# A nanobody on a YchJ-like domain: reading an interface one replacement at a time

## How the starting design sits

Our target today is the YchJ-like middle NTF2-like domain-containing protein from Thalassotala's genus, Thalassotalea, and our binder is a nanobody. Both chains are numbered sequentially from their first residue, so the nanobody numbers follow no antibody scheme.

Target sequence: MLCLCGSKQNENACCKRIVEGSRVANFPEQLMRSRYYSYAVKNVNYLCNTYTSPQKVASLKADISAWCQQTQWLKLVIHDAENISREEFMQRASNAQSSLLPTVTFSAFFIVDNVYCQMSEKSRFTVEDNQWRYESGDVIEQIEIAKLTRNSPCPCESGKKYKRCCMR

Starting nanobody sequence: QVQLVESGGGLVQAGGTLKLSCAASGSNFFFPKMAWYRQAPGKQRELVASIFVIGLTDYADSVKGRFTISKDNAENTLYLRMNSLKPEDTAVYYCKASLIGLSVIRDYWGQGTQVTVSS

One caution applies throughout: the structures and the effects on binding are all computational predictions, and none of them has been measured in an experiment.

In the starting model, all three binder loops touch the target. In CDR1, F29 lies against the target's V139 and E141, F30 meets C117, Q142 and I143, P32 rests on W67, and K33 forms a salt bridge with D63. In CDR2, F52 covers A66 and Q70, while I54 touches Q70 and D113. CDR3 makes the most contacts: L102 sits among M32, Y36, Y39, W73, F106 and M119, and its neighbours add backbone hydrogen bonds.

Each variant is compared with the parent, meaning the best design so far. Try to guess each outcome as the replacement is named.

## From Q70 to Q142: CDR2 and CDR1

We begin in CDR2 with the variant F52G. The modelled interaction gets weaker, so the starting design stays the parent. F52 covers the target's A66 and Q70; G52 has no side chain and keeps no lasting contact. The K33 salt bridge with D63 disappears too, as does I54's contact with Q70. The likely reason is simple: glycine leaves this patch uncovered.

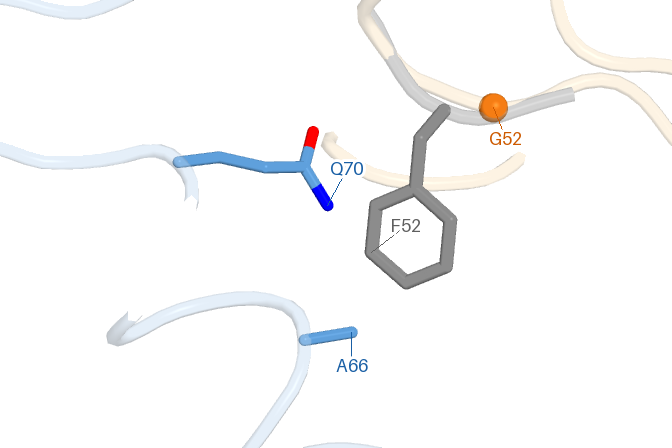
Close-up of F52G, with the old side chain in gray, the new residue in orange and the target's A66 and Q70 in blue. Only one of the repeated predictions is pictured each time, with dashes for its possible hydrogen bonds; a bond that most other predictions lack is treated as absent in the text.

Next, in CDR1, comes F30I. Computed binding holds level, and the parent is kept. F30 touches C117, Q142 and I143, and shares a backbone-to-backbone hydrogen bond with Q142. I30 keeps only a hydrogen bond from its backbone to Q142. Elsewhere, L99 gains M119 and I105 gains Y51, while I54 loses D113, I100 loses its backbone bond to Q142, and L102 loses M119. These gains and losses may roughly cancel.

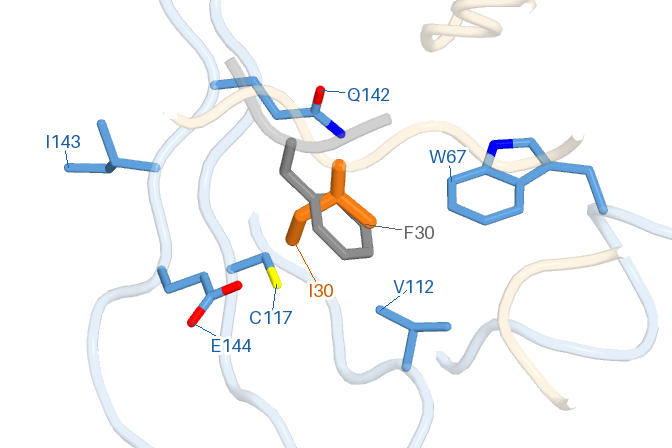
Close-up of F30I near the target's W67, V112, C117, Q142, I143 and E144.

Back in CDR2, the variant is I54T. The predicted effect is positive, and this design becomes the parent. I54 touches Q70 and D113. T54 gives up D113 but stays against Q70 and adds a hydrogen bond to it, while neighbouring V53 now reaches W67. A plausible reading is that a polar side chain suits the polar Q70 better than a purely greasy one does.

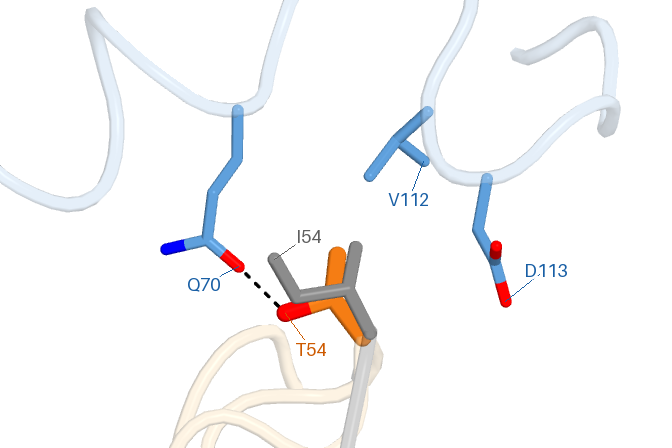
Close-up of I54T near the target's Q70, V112 and D113.

## Around W67: three loops meet

The next variant touches every loop, with P32E in CDR1, V53L in CDR2 and G101W in CDR3. The modelled interface deteriorates, and the parent stands. E32 still lies against W67, as P32 does. L53 trades W67 for V112. W101 gains a broad set of neighbours, from M119, S120 and E121 across to V139, E141 and Q142, but gives up G101's backbone hydrogen bond to Y39, which L102 takes over.

Other residues pay: F52 loses W67, L99 loses V139, and F30 loses its backbone-to-backbone bond with Q142, though its backbone still bonds to that residue in another way. I100 gains D63. Perhaps the bulk of tryptophan pushes neighbours aside, but with three replacements together, none can be blamed alone.

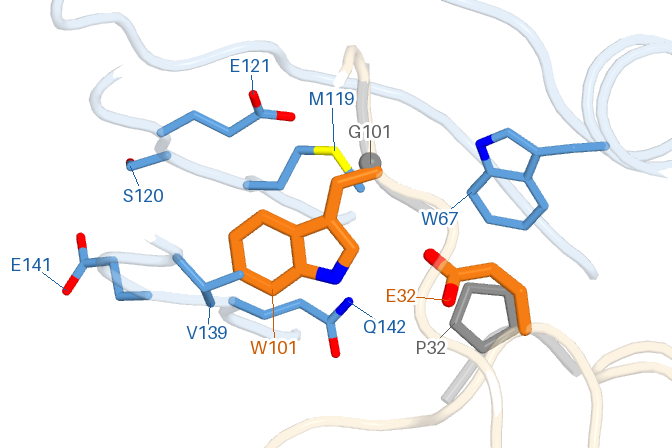
Close-up of G101W and P32E near the target's W67, M119, S120, E121, V139, E141 and Q142.

Now F52 again, this time with F52W. This variant is a better predicted binder and becomes the parent. F52 already touches A66, W67 and Q70 here; W52 keeps all three and adds D63. The larger aromatic surface probably covers this stretch of helix, W67 included, more fully.

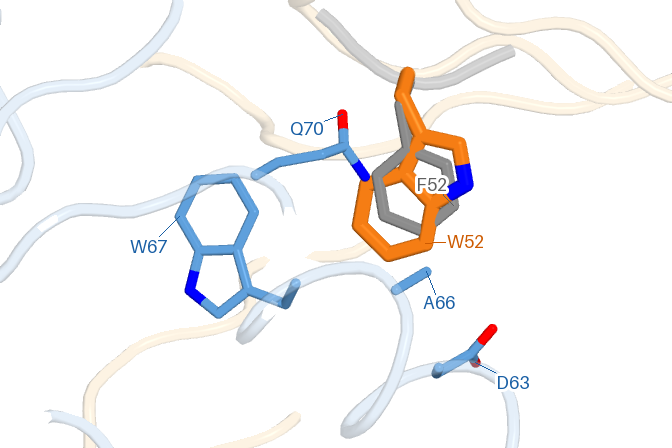
Close-up of F52W near the target's D63, A66, W67 and Q70.

With W52 in place, F30I gets a second look. The predicted strength is essentially unchanged, so the parent keeps F30. In this parent, F30 touches W67, F110, C117, Q142 and I143. I30 loses W67 and F110, keeps C117 and I143, and picks up E144. Its backbone keeps the paired bond with Q142 and gains another to the same residue. Both side chains are hydrophobic, which may be most of what this spot asks for.

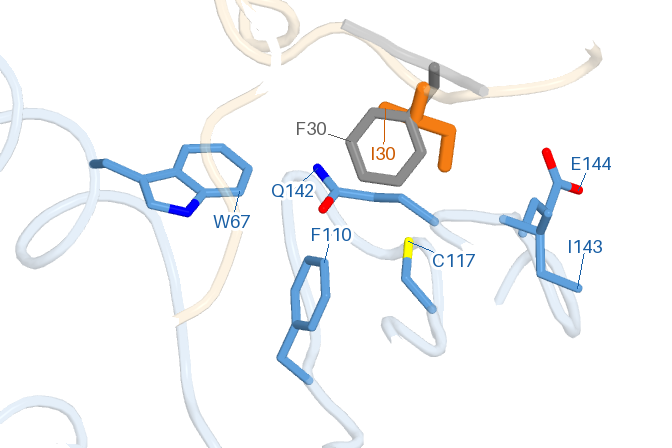
Close-up of F30I near the target's W67, F110, C117, Q142, I143 and E144.

At the edge of CDR1 we try N28R. Modelled binding does not move appreciably, and the parent stays. N28 makes only marginal contact with Q142 and I143, and so does R28. F30 gains E144, with no visible benefit. A longer, charged side chain offers little if it finds no firm partner.

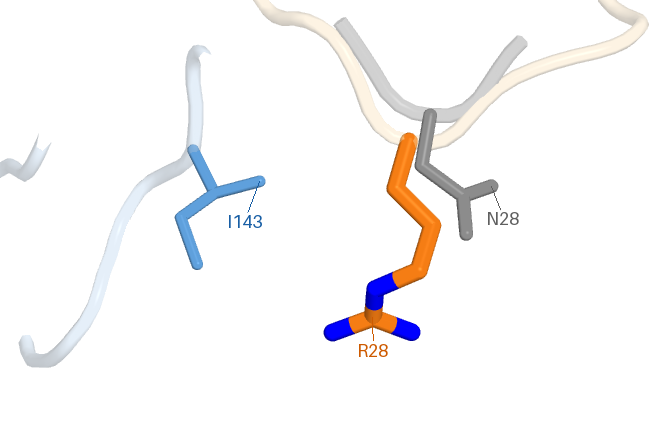
Close-up of N28R near the target's I143.

The next variant combines F30I and F31L in CDR1 with S103F in CDR3. Its computed binding is about the same, and it is not carried forward. I30 behaves much as it does alone, and neither F31 nor L31 has a lasting target contact. The larger change is at 103. S103 hydrogen-bonds to R35 and touches Y134; F103 loses that hydrogen bond but lies against M32, R35, F106, F125 and Y134. Its backbone still bonds to Y51. L102 gives up M32, so some of the new packing replaces old packing.

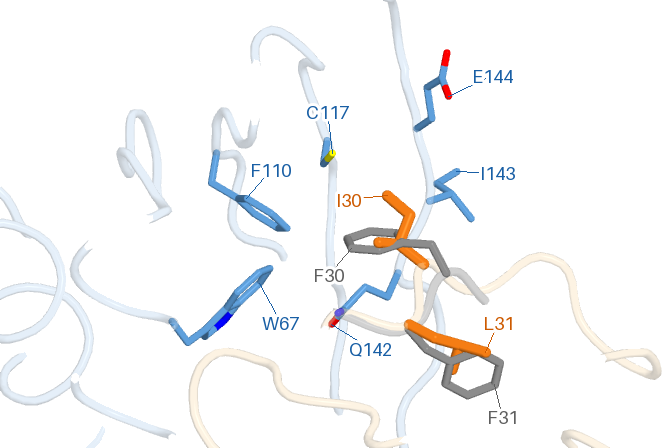
Close-up of F30I and F31L near the target's W67, F110, C117, Q142, I143 and E144.

Elsewhere in CDR2 we have L56R. The modelled interaction neither gains nor loses noticeably, and the parent remains. L56 only grazes Q70; R56 grazes Q70 and A66. With so little contact before or after the change, a flat result is unsurprising.

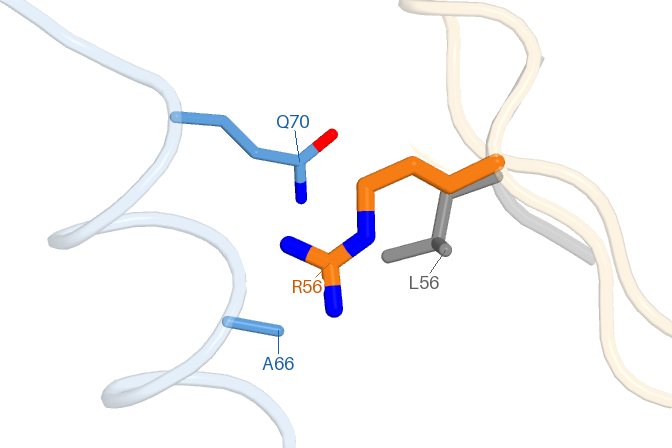
Close-up of L56R near the target's A66 and Q70.

## From G137 to the CDR3 pocket

At the far end of CDR3, the variant is R106E, a reversal of charge. Computed binding stays where it was, as does the parent. The side chain of R106 hydrogen-bonds to the backbone of G137, while E106 has no lasting contact. That single bond therefore seems to count for little in the prediction.

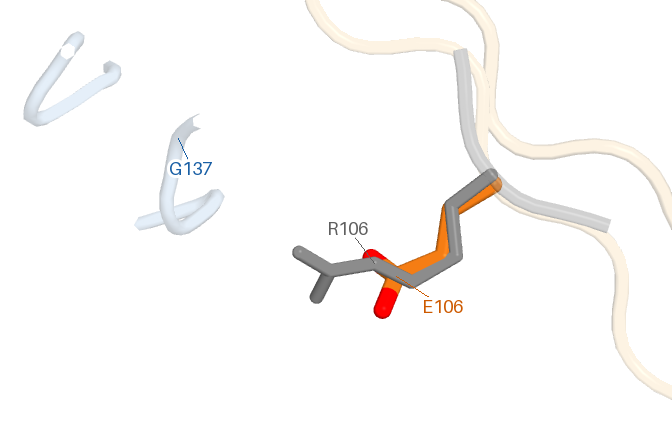
Close-up of R106E near the target's G137.

Now F30I and S103F return, joined by S98T in CDR3. Predicted binding goes up, and this triple variant becomes the parent. I30 again meets C117, Q142, I143 and E144, with both backbone bonds to Q142. F103 again fills the space among M32, R35, F106, F125 and Y134, an environment that plausibly favors an aromatic ring over a small polar serine.

There are costs: L102 loses M119, and V104 loses E121 and a backbone bond to Y134. Neither S98 nor T98 has a lasting target contact. So the contacts do not explain why this combination gains when the one with F31L did not, and the credit cannot be divided.

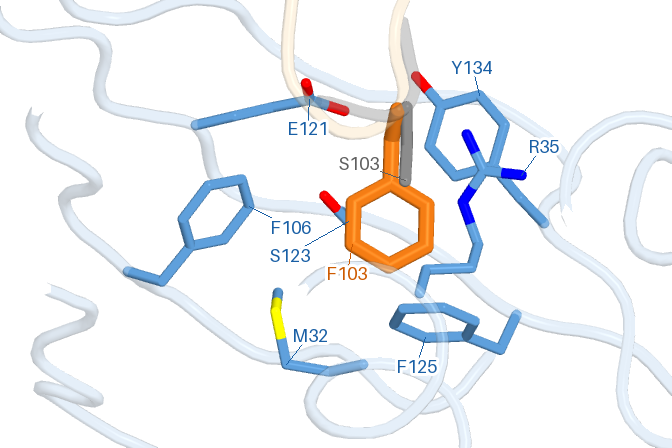
Close-up of S103F near the target's M32, R35, F106, E121, S123, F125 and Y134.

On this new parent, N28R is tried once more. Again there is no meaningful predicted change, and the parent holds. Both N28 and R28 make only slight contact with Q142 and I143, so the earlier reading carries over to the new background.

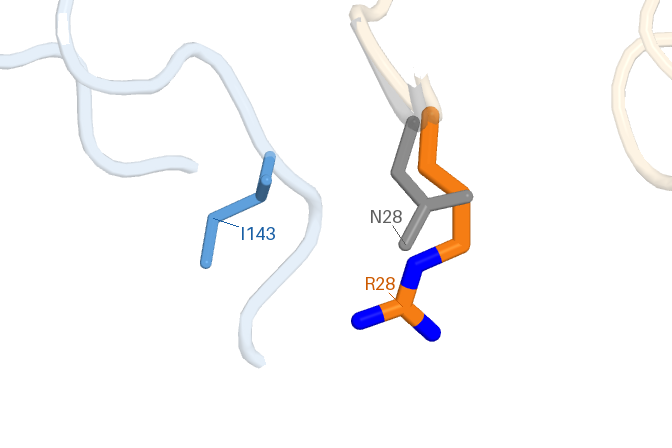
Close-up of N28R near the target's I143.

## W67 and V139: CDR2 and CDR3 side by side

In CDR2, the variant is W52T. The modelled interaction gets much weaker, and the parent keeps W52. W52 covers D63, A66, W67 and Q70; T52 merely grazes Q70. CDR1 shifts as well: I30 loses its backbone-to-backbone bond with Q142 and its contacts with I143 and E144, gaining only V112. F29 picks up Q142 and V53 picks up Q70, but these do not make up the difference. Threonine is probably too small to cover what tryptophan covers.

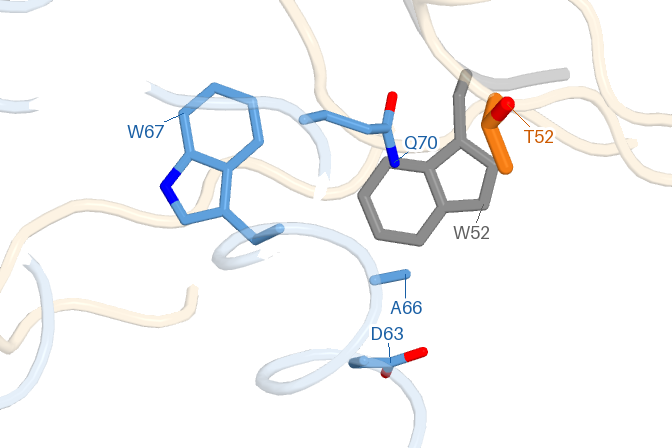
Close-up of W52T near the target's D63, A66, W67 and Q70.

In CDR3, the variant is L99W. It is a far poorer predicted binder, and the parent is unchanged. Looking only at position 99, you might expect otherwise: W99 keeps L99's contacts with V139 and Q142 and adds a hydrogen bond to Q142. V104 also gains E121 and G137. The losses lie in CDR1, where F29 leaves E141, and I30 loses I143 and its backbone-to-backbone bond with Q142. The extra bulk may disturb that neighbouring loop, though these contacts hardly account for so large a drop.

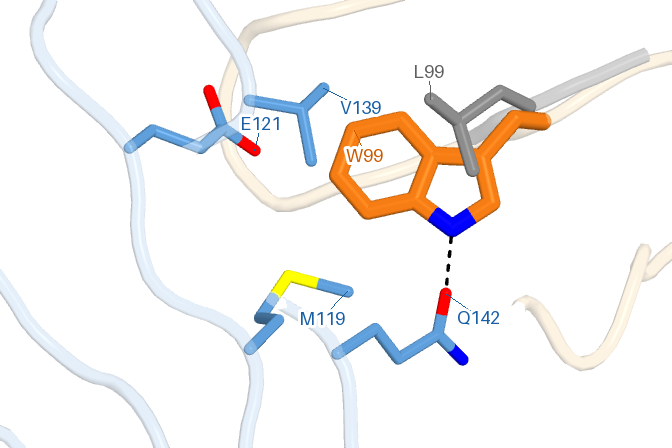
Close-up of L99W near the target's M119, E121, V139 and Q142.

Then comes a triple variant: N28F in CDR1, with L99F and G101N in CDR3. The predicted effect is negative, and the parent stays. F28 finds no lasting contact. F99 holds V139 and Q142, just as L99 does. N101 keeps the backbone bond to Y39, touches M119 and hydrogen-bonds to E121, while L102 also gains M119. Against that, F29 loses E141 and I30 loses both backbone bonds to Q142. That loss may matter, but no single replacement can be held responsible.

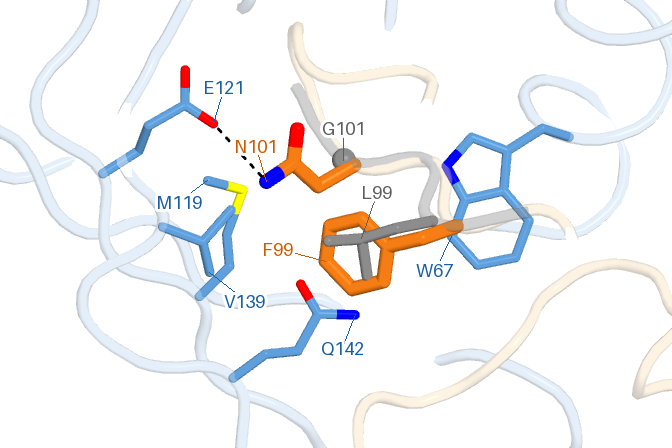
Close-up of G101N and L99F near the target's W67, M119, E121, V139 and Q142.

## The assembled interface

The best design overall is therefore the parent we end with, carrying F30I, F52W, I54T, S98T and S103F. It is a far better predicted binder than the starting design.

Final nanobody sequence: QVQLVESGGGLVQAGGTLKLSCAASGSNFIFPKMAWYRQAPGKQRELVASIWVTGLTDYADSVKGRFTISKDNAENTLYLRMNSLKPEDTAVYYCKATLIGLFVIRDYWGQGTQVTVSS

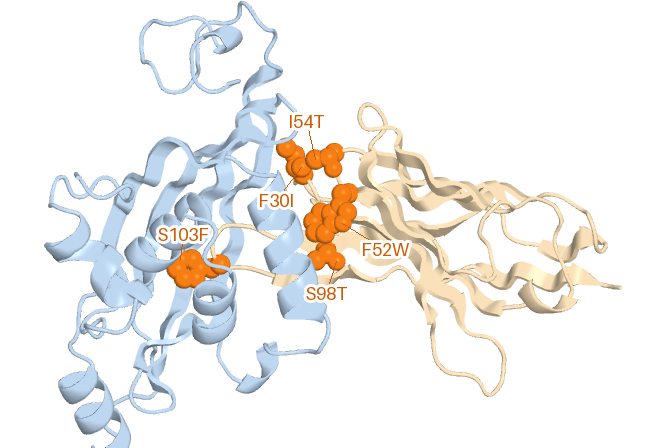
The whole final complex, with the target in pale blue, the binder in pale orange, and the side chains that differ from the start as orange spheres.

## What this target wants from a binder

The predictions favor a large aromatic side chain at 52, spread over D63, A66, W67 and Q70. Tryptophan does better than phenylalanine there, and both glycine and threonine fall short. At 54, beside Q70, they favor threonine over isoleucine.

At 30, a hydrophobic side chain suits the C117 and I143 region; phenylalanine and isoleucine are nearly interchangeable. At 103, phenylalanine fits the pocket around F106, F125 and Y134, but its benefit is tentative: it appears only in combinations, and only one of them improves.

At 99, leucine against V139 is the safer choice. Tryptophan is strongly disfavored, and phenylalanine appears only in a weaker combination. Glycine at 101 also looks sensible to keep, since tryptophan and asparagine both occur in weaker variants, though never alone. K33, facing D63, and L102, in its mostly hydrophobic pocket, are never replaced, so their importance is inferred from contacts only.

Positions 28, 56 and 106 respond little to the single replacements tried. What to avoid, then, is an uncovered W67 patch, and added bulk in CDR3 that gains local contacts while CDR1 loosens its hold on Q142.